What a DNA-binding protein asks of a nanobody

Our target is a DNA-binding protein from Alcanivorax, possibly only one domain of it, with this sequence: MALLLKGNVLGYKKVARTNNKTGEVIEQHYVGIQVPKENGYDGEAITYDIRISKQLFSEGLAAHYEKFKGQEVYVPVFPSVWKGEKSAGINWFFSGDGKPKGVKA
The starting binder is a nanobody, its residues counted straight along the chain: QVQLQESGGGLVQPGGSLRLSCAASGSIDDFSFVGWYRQAPGKQREPVAISAVGGPPLYAEPVKGRFTISRDNAQNKVYLQMNSLKPEDTAVYYCWLFNMETGRQSWGQGTQVTVSS
Everything I report, structures and changes in binding alike, is computed and not measured.

The first mutant carries F33Y, P57G and T102V. It is predicted to keep the affinity of the template, so the template stays as it is. Position 33 is in the first binding loop, and its ring lies against the target's I90 both before and after. P57, in the second loop, has no lasting contact with the target, and neither does the glycine. In the third loop, residue 102 bonds to K83 through its own backbone, and valine keeps that bond. My inference is that little changes because the aromatic ring at 33 is preserved.

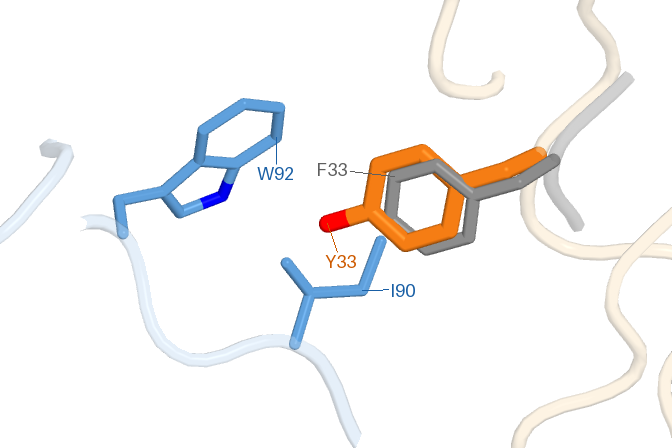
F33Y beside the target's I90 and W92, with the old side chain in gray, the new one in orange and the target's residues in blue. Dashes in these pictures mark polar contacts in a single prediction; a bond that most other predictions lack is treated as absent in the text.

The second mutant combines G55N, P56H and G103D. Predicted effect on affinity: detrimental, and by a wide margin, so the template is unchanged. Before the change, G55 sits near the target's E38 and I46, P56 rests against V35, and G103 in the third loop lies close to K83 and A88. With the mutations in, the model no longer settles on a placement we can trust, so the new contacts can't be read. Histidine puts a more polar group against V35, which may contribute, but nothing here separates the three mutations.

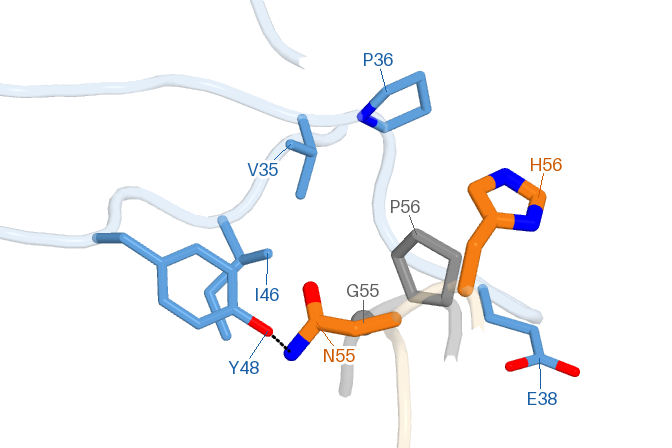
G55N and P56H, shown with the target's V35, P36, E38, I46 and Y48.

Next comes a single mutation, Q105D, near the end of the third loop. Taken on its own, it appears to favor binding in the predictions, and it becomes part of the template. The glutamine packs against the target's V81, while the aspartate makes no lasting contact in this model. So the contacts alone don't explain the gain. A plausible inference is charge: K83 is close by, and an acid should be more welcome near a lysine than a neutral side chain.

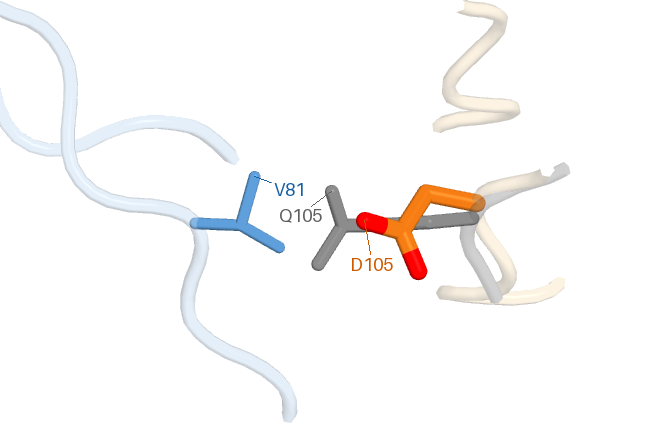
Q105D, shown with the target's V81.

On that new template we try S32T, A52L and M100L together. This mutant is predicted to lose a great deal of affinity, and we set it aside. S32 has no lasting contact before or after. A52, in the second loop, only grazes the target's E38 and Y48, whereas leucine leans on Y48 and W92. M100 is merely near A88, and its leucine replacement forms a backbone-to-backbone hydrogen bond there. On paper those are gains, so the contacts don't explain the predicted loss, and we can't say which mutation is responsible.

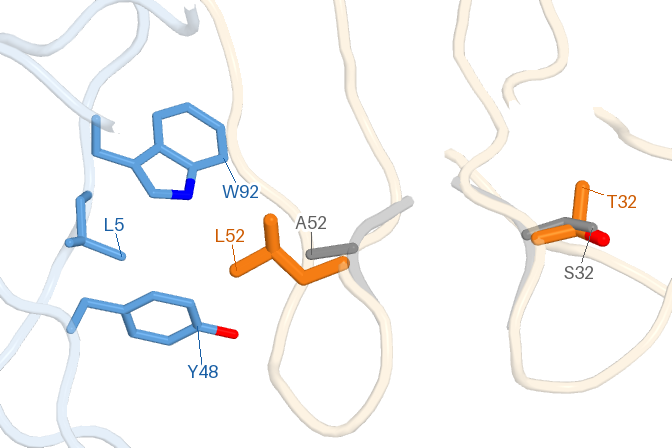
A52L and S32T, shown with the target's L5, Y48 and W92.

The next mutant holds F33Y, V53P and G103K. Predicted effect on affinity: beneficial, a plain gain, and all three mutations go into the template. Y33 keeps its place on the target's I90, and P53 stays just within reach of I46, as the valine did. The visible change is at 103. Its backbone still bonds to K83, but the lysine side chain now also bonds to the backbone of G84 and E85 and packs along S87 and A88. W96 of the binder gains a contact with I90 too. I infer that the long, polar lysine helps by reaching groups that glycine cannot, though the three mutations were not tested apart.

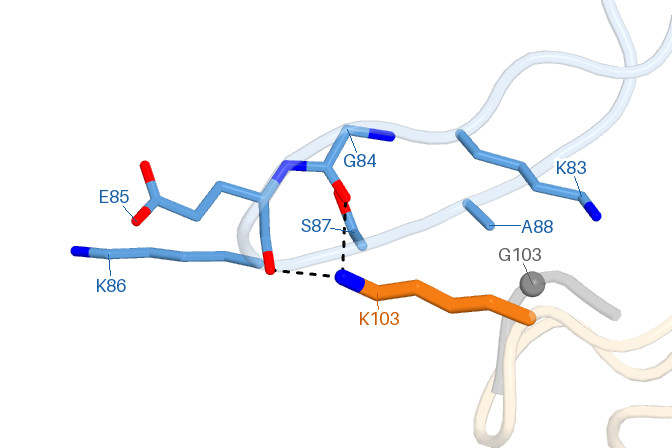
G103K, shown with the target's K83, G84, E85, K86, S87 and A88.

Now Y33L, L58Y and M100L. Taken together, they appear to disfavor binding strongly in the predictions, and the template stands. In the template, Y33 covers the target's I90, L58 in the second loop sits among L3, L5 and W92, and M100 packs on G89. The mutant gives no dependable placement, so we can't see what replaces those contacts. One possible reason is that tyrosine at 58 brings extra size and a polar hydroxyl to a mostly greasy patch.

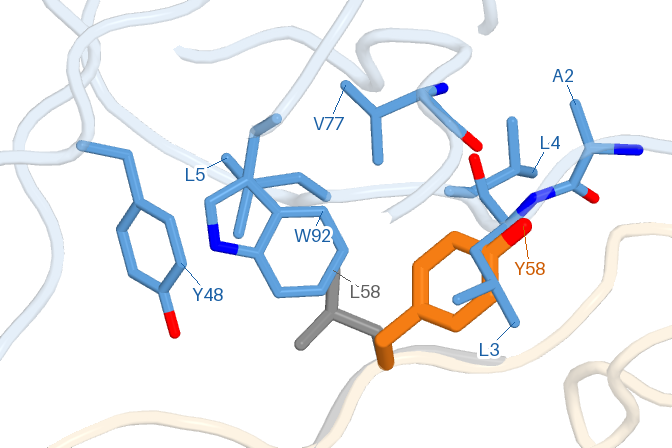
L58Y, laid onto the earlier design's pose, with the target's A2, L3, L4, L5, Y48, V77 and W92.

Staying in the second loop, we make G54K, G55I and L58F. This mutant, too, is predicted to lose affinity by a large margin, and it goes no further. G54 pairs backbone to backbone with the target's E38, G55 passes near P36, E38 and I46, and L58 holds its place on L3, L5 and W92. Again the modelled placement is too uncertain to read. Phenylalanine is nonpolar like leucine but larger, so size may be a problem at 58. That is only an inference, with two other mutations present.

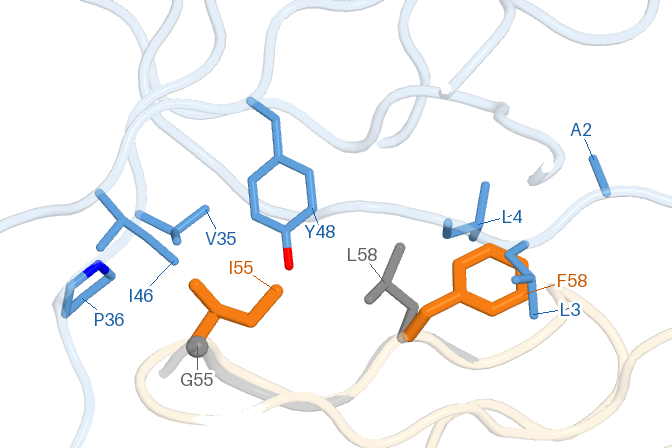
L58F and G55I, laid onto the earlier design's pose, with the target's A2, L3, L4, V35, P36, I46 and Y48.

The next set is Y33R, P56V and Y59V. Predicted effect on affinity: detrimental, and large, so the template remains. Y33 lies on the target's I90 and P56 on V35, while Y59 pairs with L4 through its backbone. The model can't place this mutant firmly either. The easiest suspicion falls on arginine, which sets a positive charge against the nonpolar I90, but this mutant can't prove it.

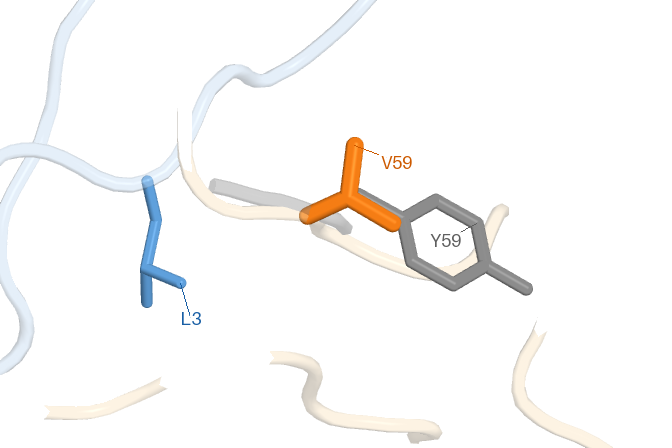
Y59V, shown with the target's L3.

Then L58V, F98I and D105Y. Together they appear to disfavor binding, heavily, according to the predictions, and we keep the template. This time the contacts are readable. V58 touches the target's L3, L4 and L5 but loses W92. F98, in the third loop, spans V81, A88, G89 and I90, while isoleucine keeps only A88. D105, which now forms a salt bridge with K83 in the template, becomes a tyrosine packed on V81. Y33 gains G89, and I50 gains P79 and I90, but M100 lets go of G89. I infer that the smaller side chains at 58 and 98 cover too little nonpolar surface.

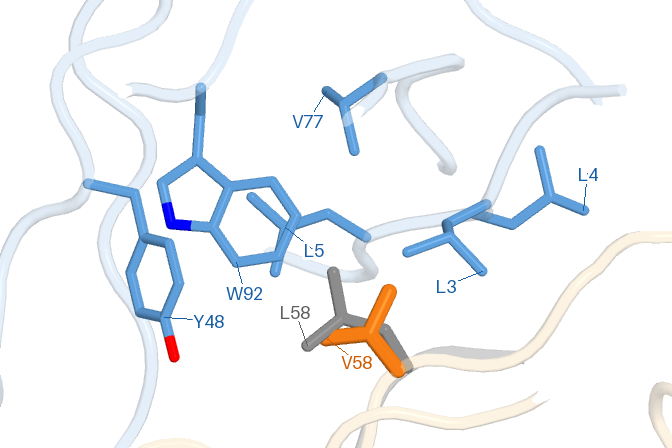
L58V, shown with the target's L3, L4, L5, Y48, V77 and W92.

We follow with Y33G, P53G and L58I. The mutant is expected to lose much of its affinity, and the template carries on. G33 barely reaches the target's I90, and G53 stays near I46 as the proline did. I58 keeps L3, L5 and W92 and even adds Y48. Elsewhere, I50 gains W92 and the backbone of A52 bonds to Y48, while K64 drops L4. The likeliest reason is that glycine has no side chain with which to cover I90, although the mutations remain tangled together.

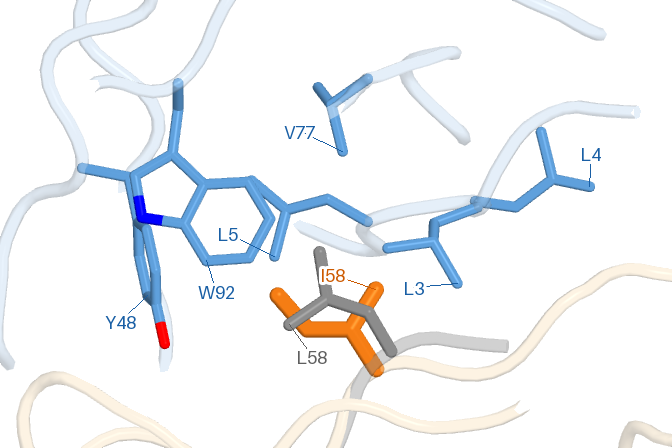
L58I, shown with the target's L3, L4, L5, Y48, V77 and W92.

Here is a cleaner test, F98G alone. Predicted effect on affinity: detrimental, and strongly so. The template keeps its phenylalanine. That ring touches the target's V81, A88, G89 and I90, and glycine holds none of them. W96 also loses I90. I50 picks up P79, and M100 gains a backbone pairing with A88, but these don't appear to compensate. The inference is simple: removing a large aromatic side chain leaves a nonpolar patch uncovered.

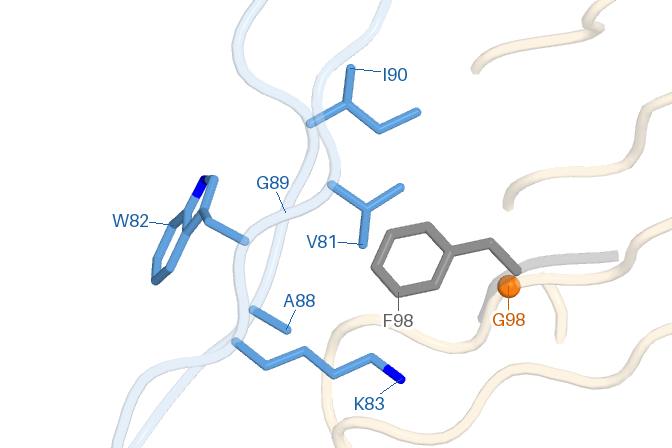
F98G, shown with the target's V81, W82, K83, A88, G89 and I90.

Another single mutation, Y33R. Taken on its own, it appears to disfavor binding by a wide margin in the predictions, and the template holds. Arginine still packs against the target's I90, so the contact itself survives, though W96 loses its own hold on that residue. I infer that a charged side chain is a poor exchange for an aromatic one beside an isoleucine.

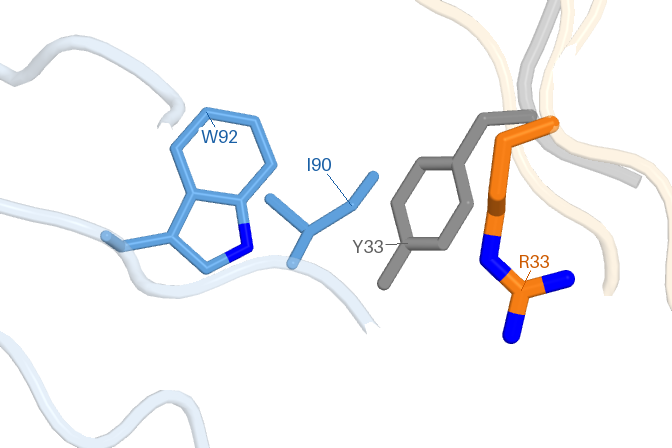
Y33R, shown with the target's I90 and W92.

One more on its own: G54P, in the second loop. This mutant is predicted to lose affinity, a plain loss and not a drastic one, and the template stays put. The backbone pairing with the target's E38 survives, and proline adds packing on K37 and I46. But across the interface W96 and F98 both lose I90, and M100 loses G89. Perhaps the nonpolar cover lost there is worth more than the local gain.

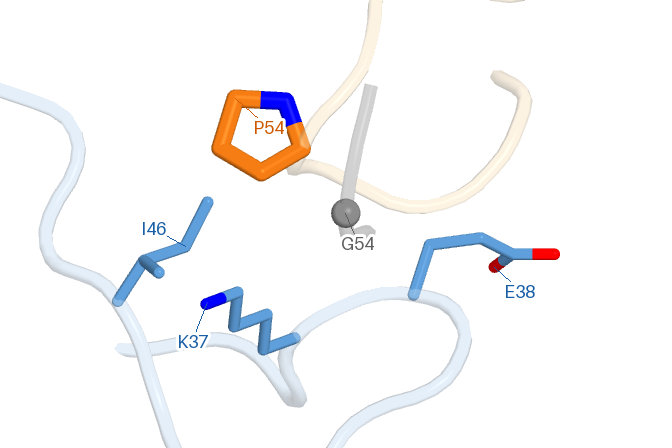
G54P, shown with the target's K37, E38 and I46.

Next, G54A, Y59F and F98S. Predicted effect on affinity: detrimental, by a large margin, and nothing is carried forward. A54 keeps its backbone pairing with the target's E38, and F59 keeps its own with L4. S98, however, has no lasting contact where phenylalanine covered V81, A88, G89 and I90, and W96 loses I90 as well. Serine is small and polar, which would fit the loss we saw with glycine at 98, but the other two mutations can't be excluded.

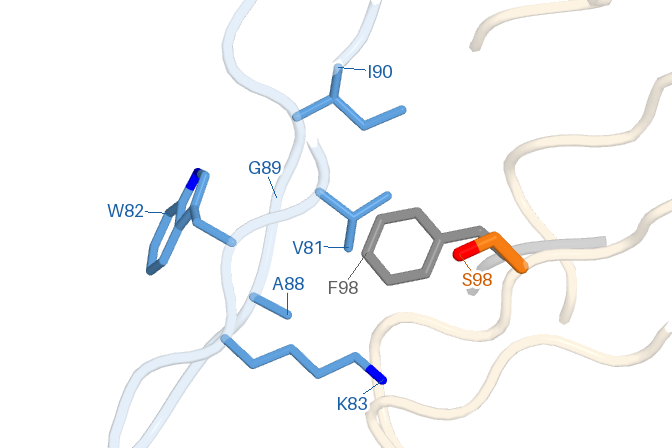
F98S, shown with the target's V81, W82, K83, A88, G89 and I90.

What about P53D, L58T and F98L? As a group they appear to disfavor binding strongly in the predictions, and the template is kept. D53 remains loosely near the target's I46. T58 holds L3 and L5 but loses W92, and L98 keeps V81, A88 and G89 but loses I90. Y33 gains G89 and I50 gains P79 and I90, while M100 gives up G89. Threonine is smaller and more polar than leucine, which may weaken the hold at 58, though its share of the loss is unknown.

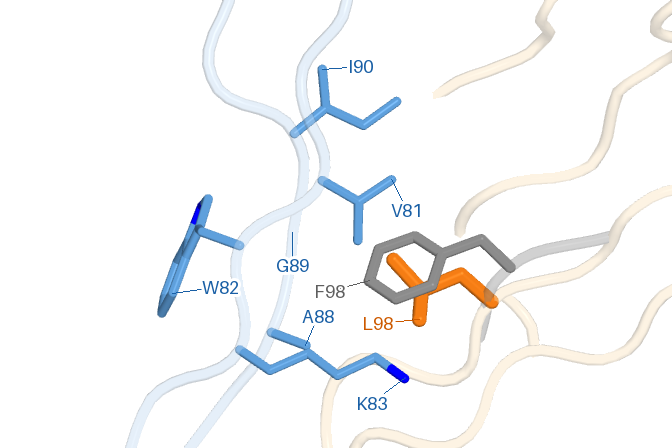
F98L, shown with the target's V81, W82, K83, A88, G89 and I90.

We turn back to 103 with P56V, L58W and K103D. The mutant is predicted to lose affinity by a large margin, so the template goes on unchanged. At stake are P56 on the target's V35, L58 on L3, L5 and W92, and the K103 side chain, which bonds to the backbone of G84 and E85. The model offers no reliable placement for the mutant. Aspartate is shorter than lysine and may not reach those same partners, but that is one suspect among three.

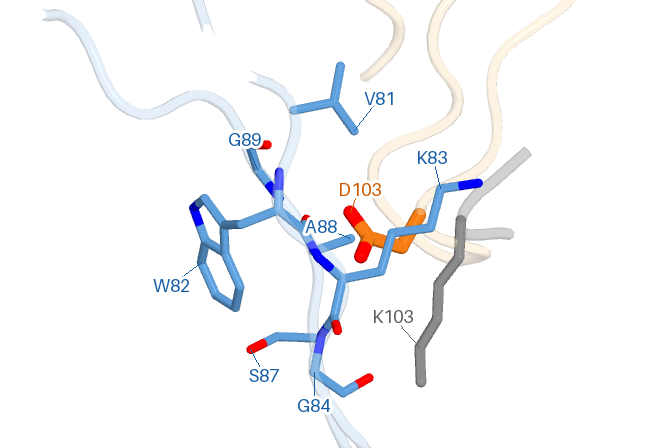
K103D, laid onto the earlier design's pose, with the target's V81, W82, K83, G84, S87, A88 and G89.

The related mutant has L58V, Y59V and K103E. Predicted effect on affinity: detrimental, again a large loss, and the template survives. V58 gains the target's L4 but loses W92, and V59 keeps its backbone pairing with L4. E103 still packs on S87 and A88 and keeps its backbone bond to K83, but its side chain now bonds to the backbone of S87 instead of G84 and E85. I50 gains P79, and E61 gains a backbone pairing with A2. Glutamate is shorter than lysine and opposite in charge, so it may simply be a weaker substitute.

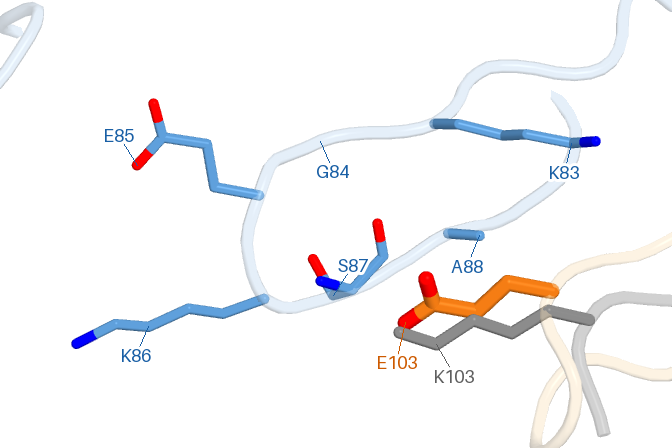
K103E, shown with the target's K83, G84, E85, K86, S87 and A88.

Now P53Y, G54L and L58Q. Taken together they appear to disfavor binding, by a wide margin, in the predictions, and the template stays. Y53 comes near the target's I46 and Y48. L54 packs on K37 and keeps the backbone pairing with E38. Q58 holds L5 and W92 and gains a hydrogen bond to Y48, but it loses L3, and M100 loses G89. A polar glutamine in a largely nonpolar patch is a reasonable suspect, without being a proven one.

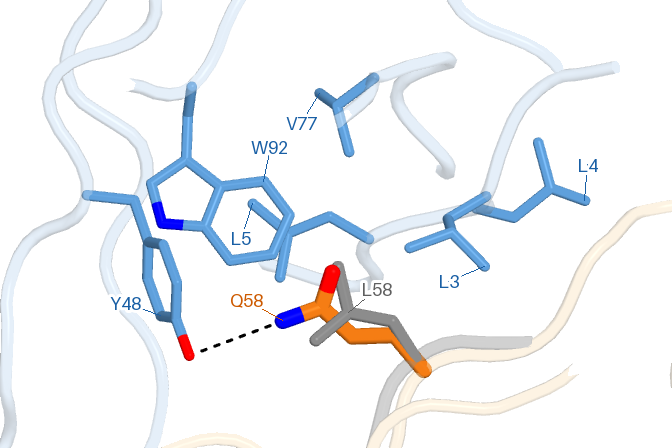
L58Q, shown with the target's L3, L4, L5, Y48, V77 and W92.

The last mutant has G54R, G55A and D105E. It is predicted to gain affinity, a plain improvement, and all three mutations enter the template. R54 keeps the backbone pairing with the target's E38 and packs along K37, despite the two like charges sitting close together. A55 now rests on Y48, and P56 adds P36. E105 is only near V81 and K83, without the salt bridge that aspartate made. My inference is that the added side-chain packing outweighs the charge clash, but the contacts don't settle which mutation matters.

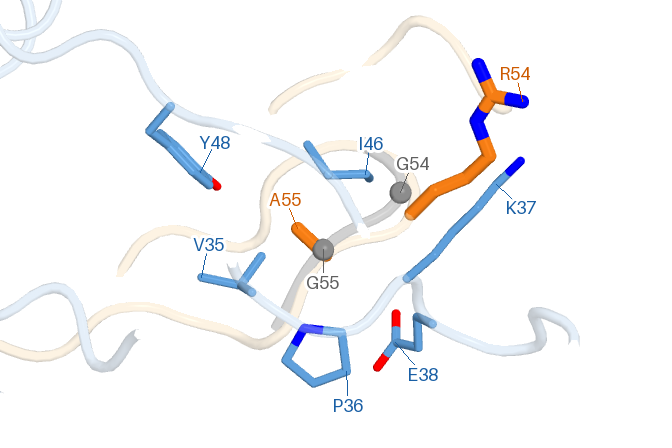
G54R and G55A, shown with the target's V35, P36, K37, E38, I46 and Y48.

That last mutant is the overall best, predicted to bind far better than the starting nanobody, and it differs from it by F33Y, V53P, G54R, G55A, G103K and Q105E: QVQLQESGGGLVQPGGSLRLSCAASGSIDDFSYVGWYRQAPGKQREPVAISAPRAPPLYAEPVKGRFTISRDNAQNKVYLQMNSLKPEDTAVYYCWLFNMETKRESWGQGTQVTVSS

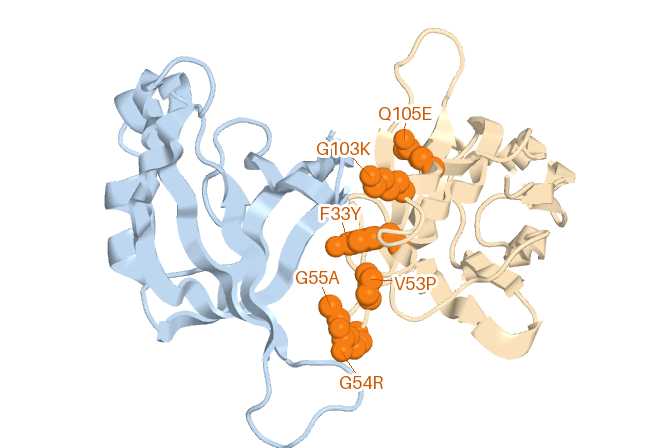
The whole final complex, with the target in pale blue, the binder in pale orange, and the side chains that differ from the start as orange spheres.

So what does this target want? The predictions favor a broad nonpolar contact edged with well-placed polar groups. The clearest lesson is at 98, which faces the target's V81, A88, G89 and I90. Keep phenylalanine there: glycine alone is predicted to cost a lot, and the mutants with serine, leucine or isoleucine also do badly, though in company. At 33, against I90, keep an aromatic ring. Tyrosine sits in the best design, and arginine alone is strongly disfavored.

At 58, leucine on L3, L5 and W92 is the safe choice. Every mutant that replaces it, with something larger, smaller or more polar, is predicted to fall far behind, but none tests that position alone. P56 on V35 deserves the same cautious respect.

At 103, lysine is favored for its reach to the backbone of G84 and E85, and the mutants with aspartate or glutamate there fare poorly, again in combination. At 105, an acid near K83 looks helpful: aspartate gained on its own, and glutamate is in the best design. At 54, preserve the backbone pairing with E38 and avoid proline. Arginine is acceptable there alongside A55 and E105, but its own contribution remains open.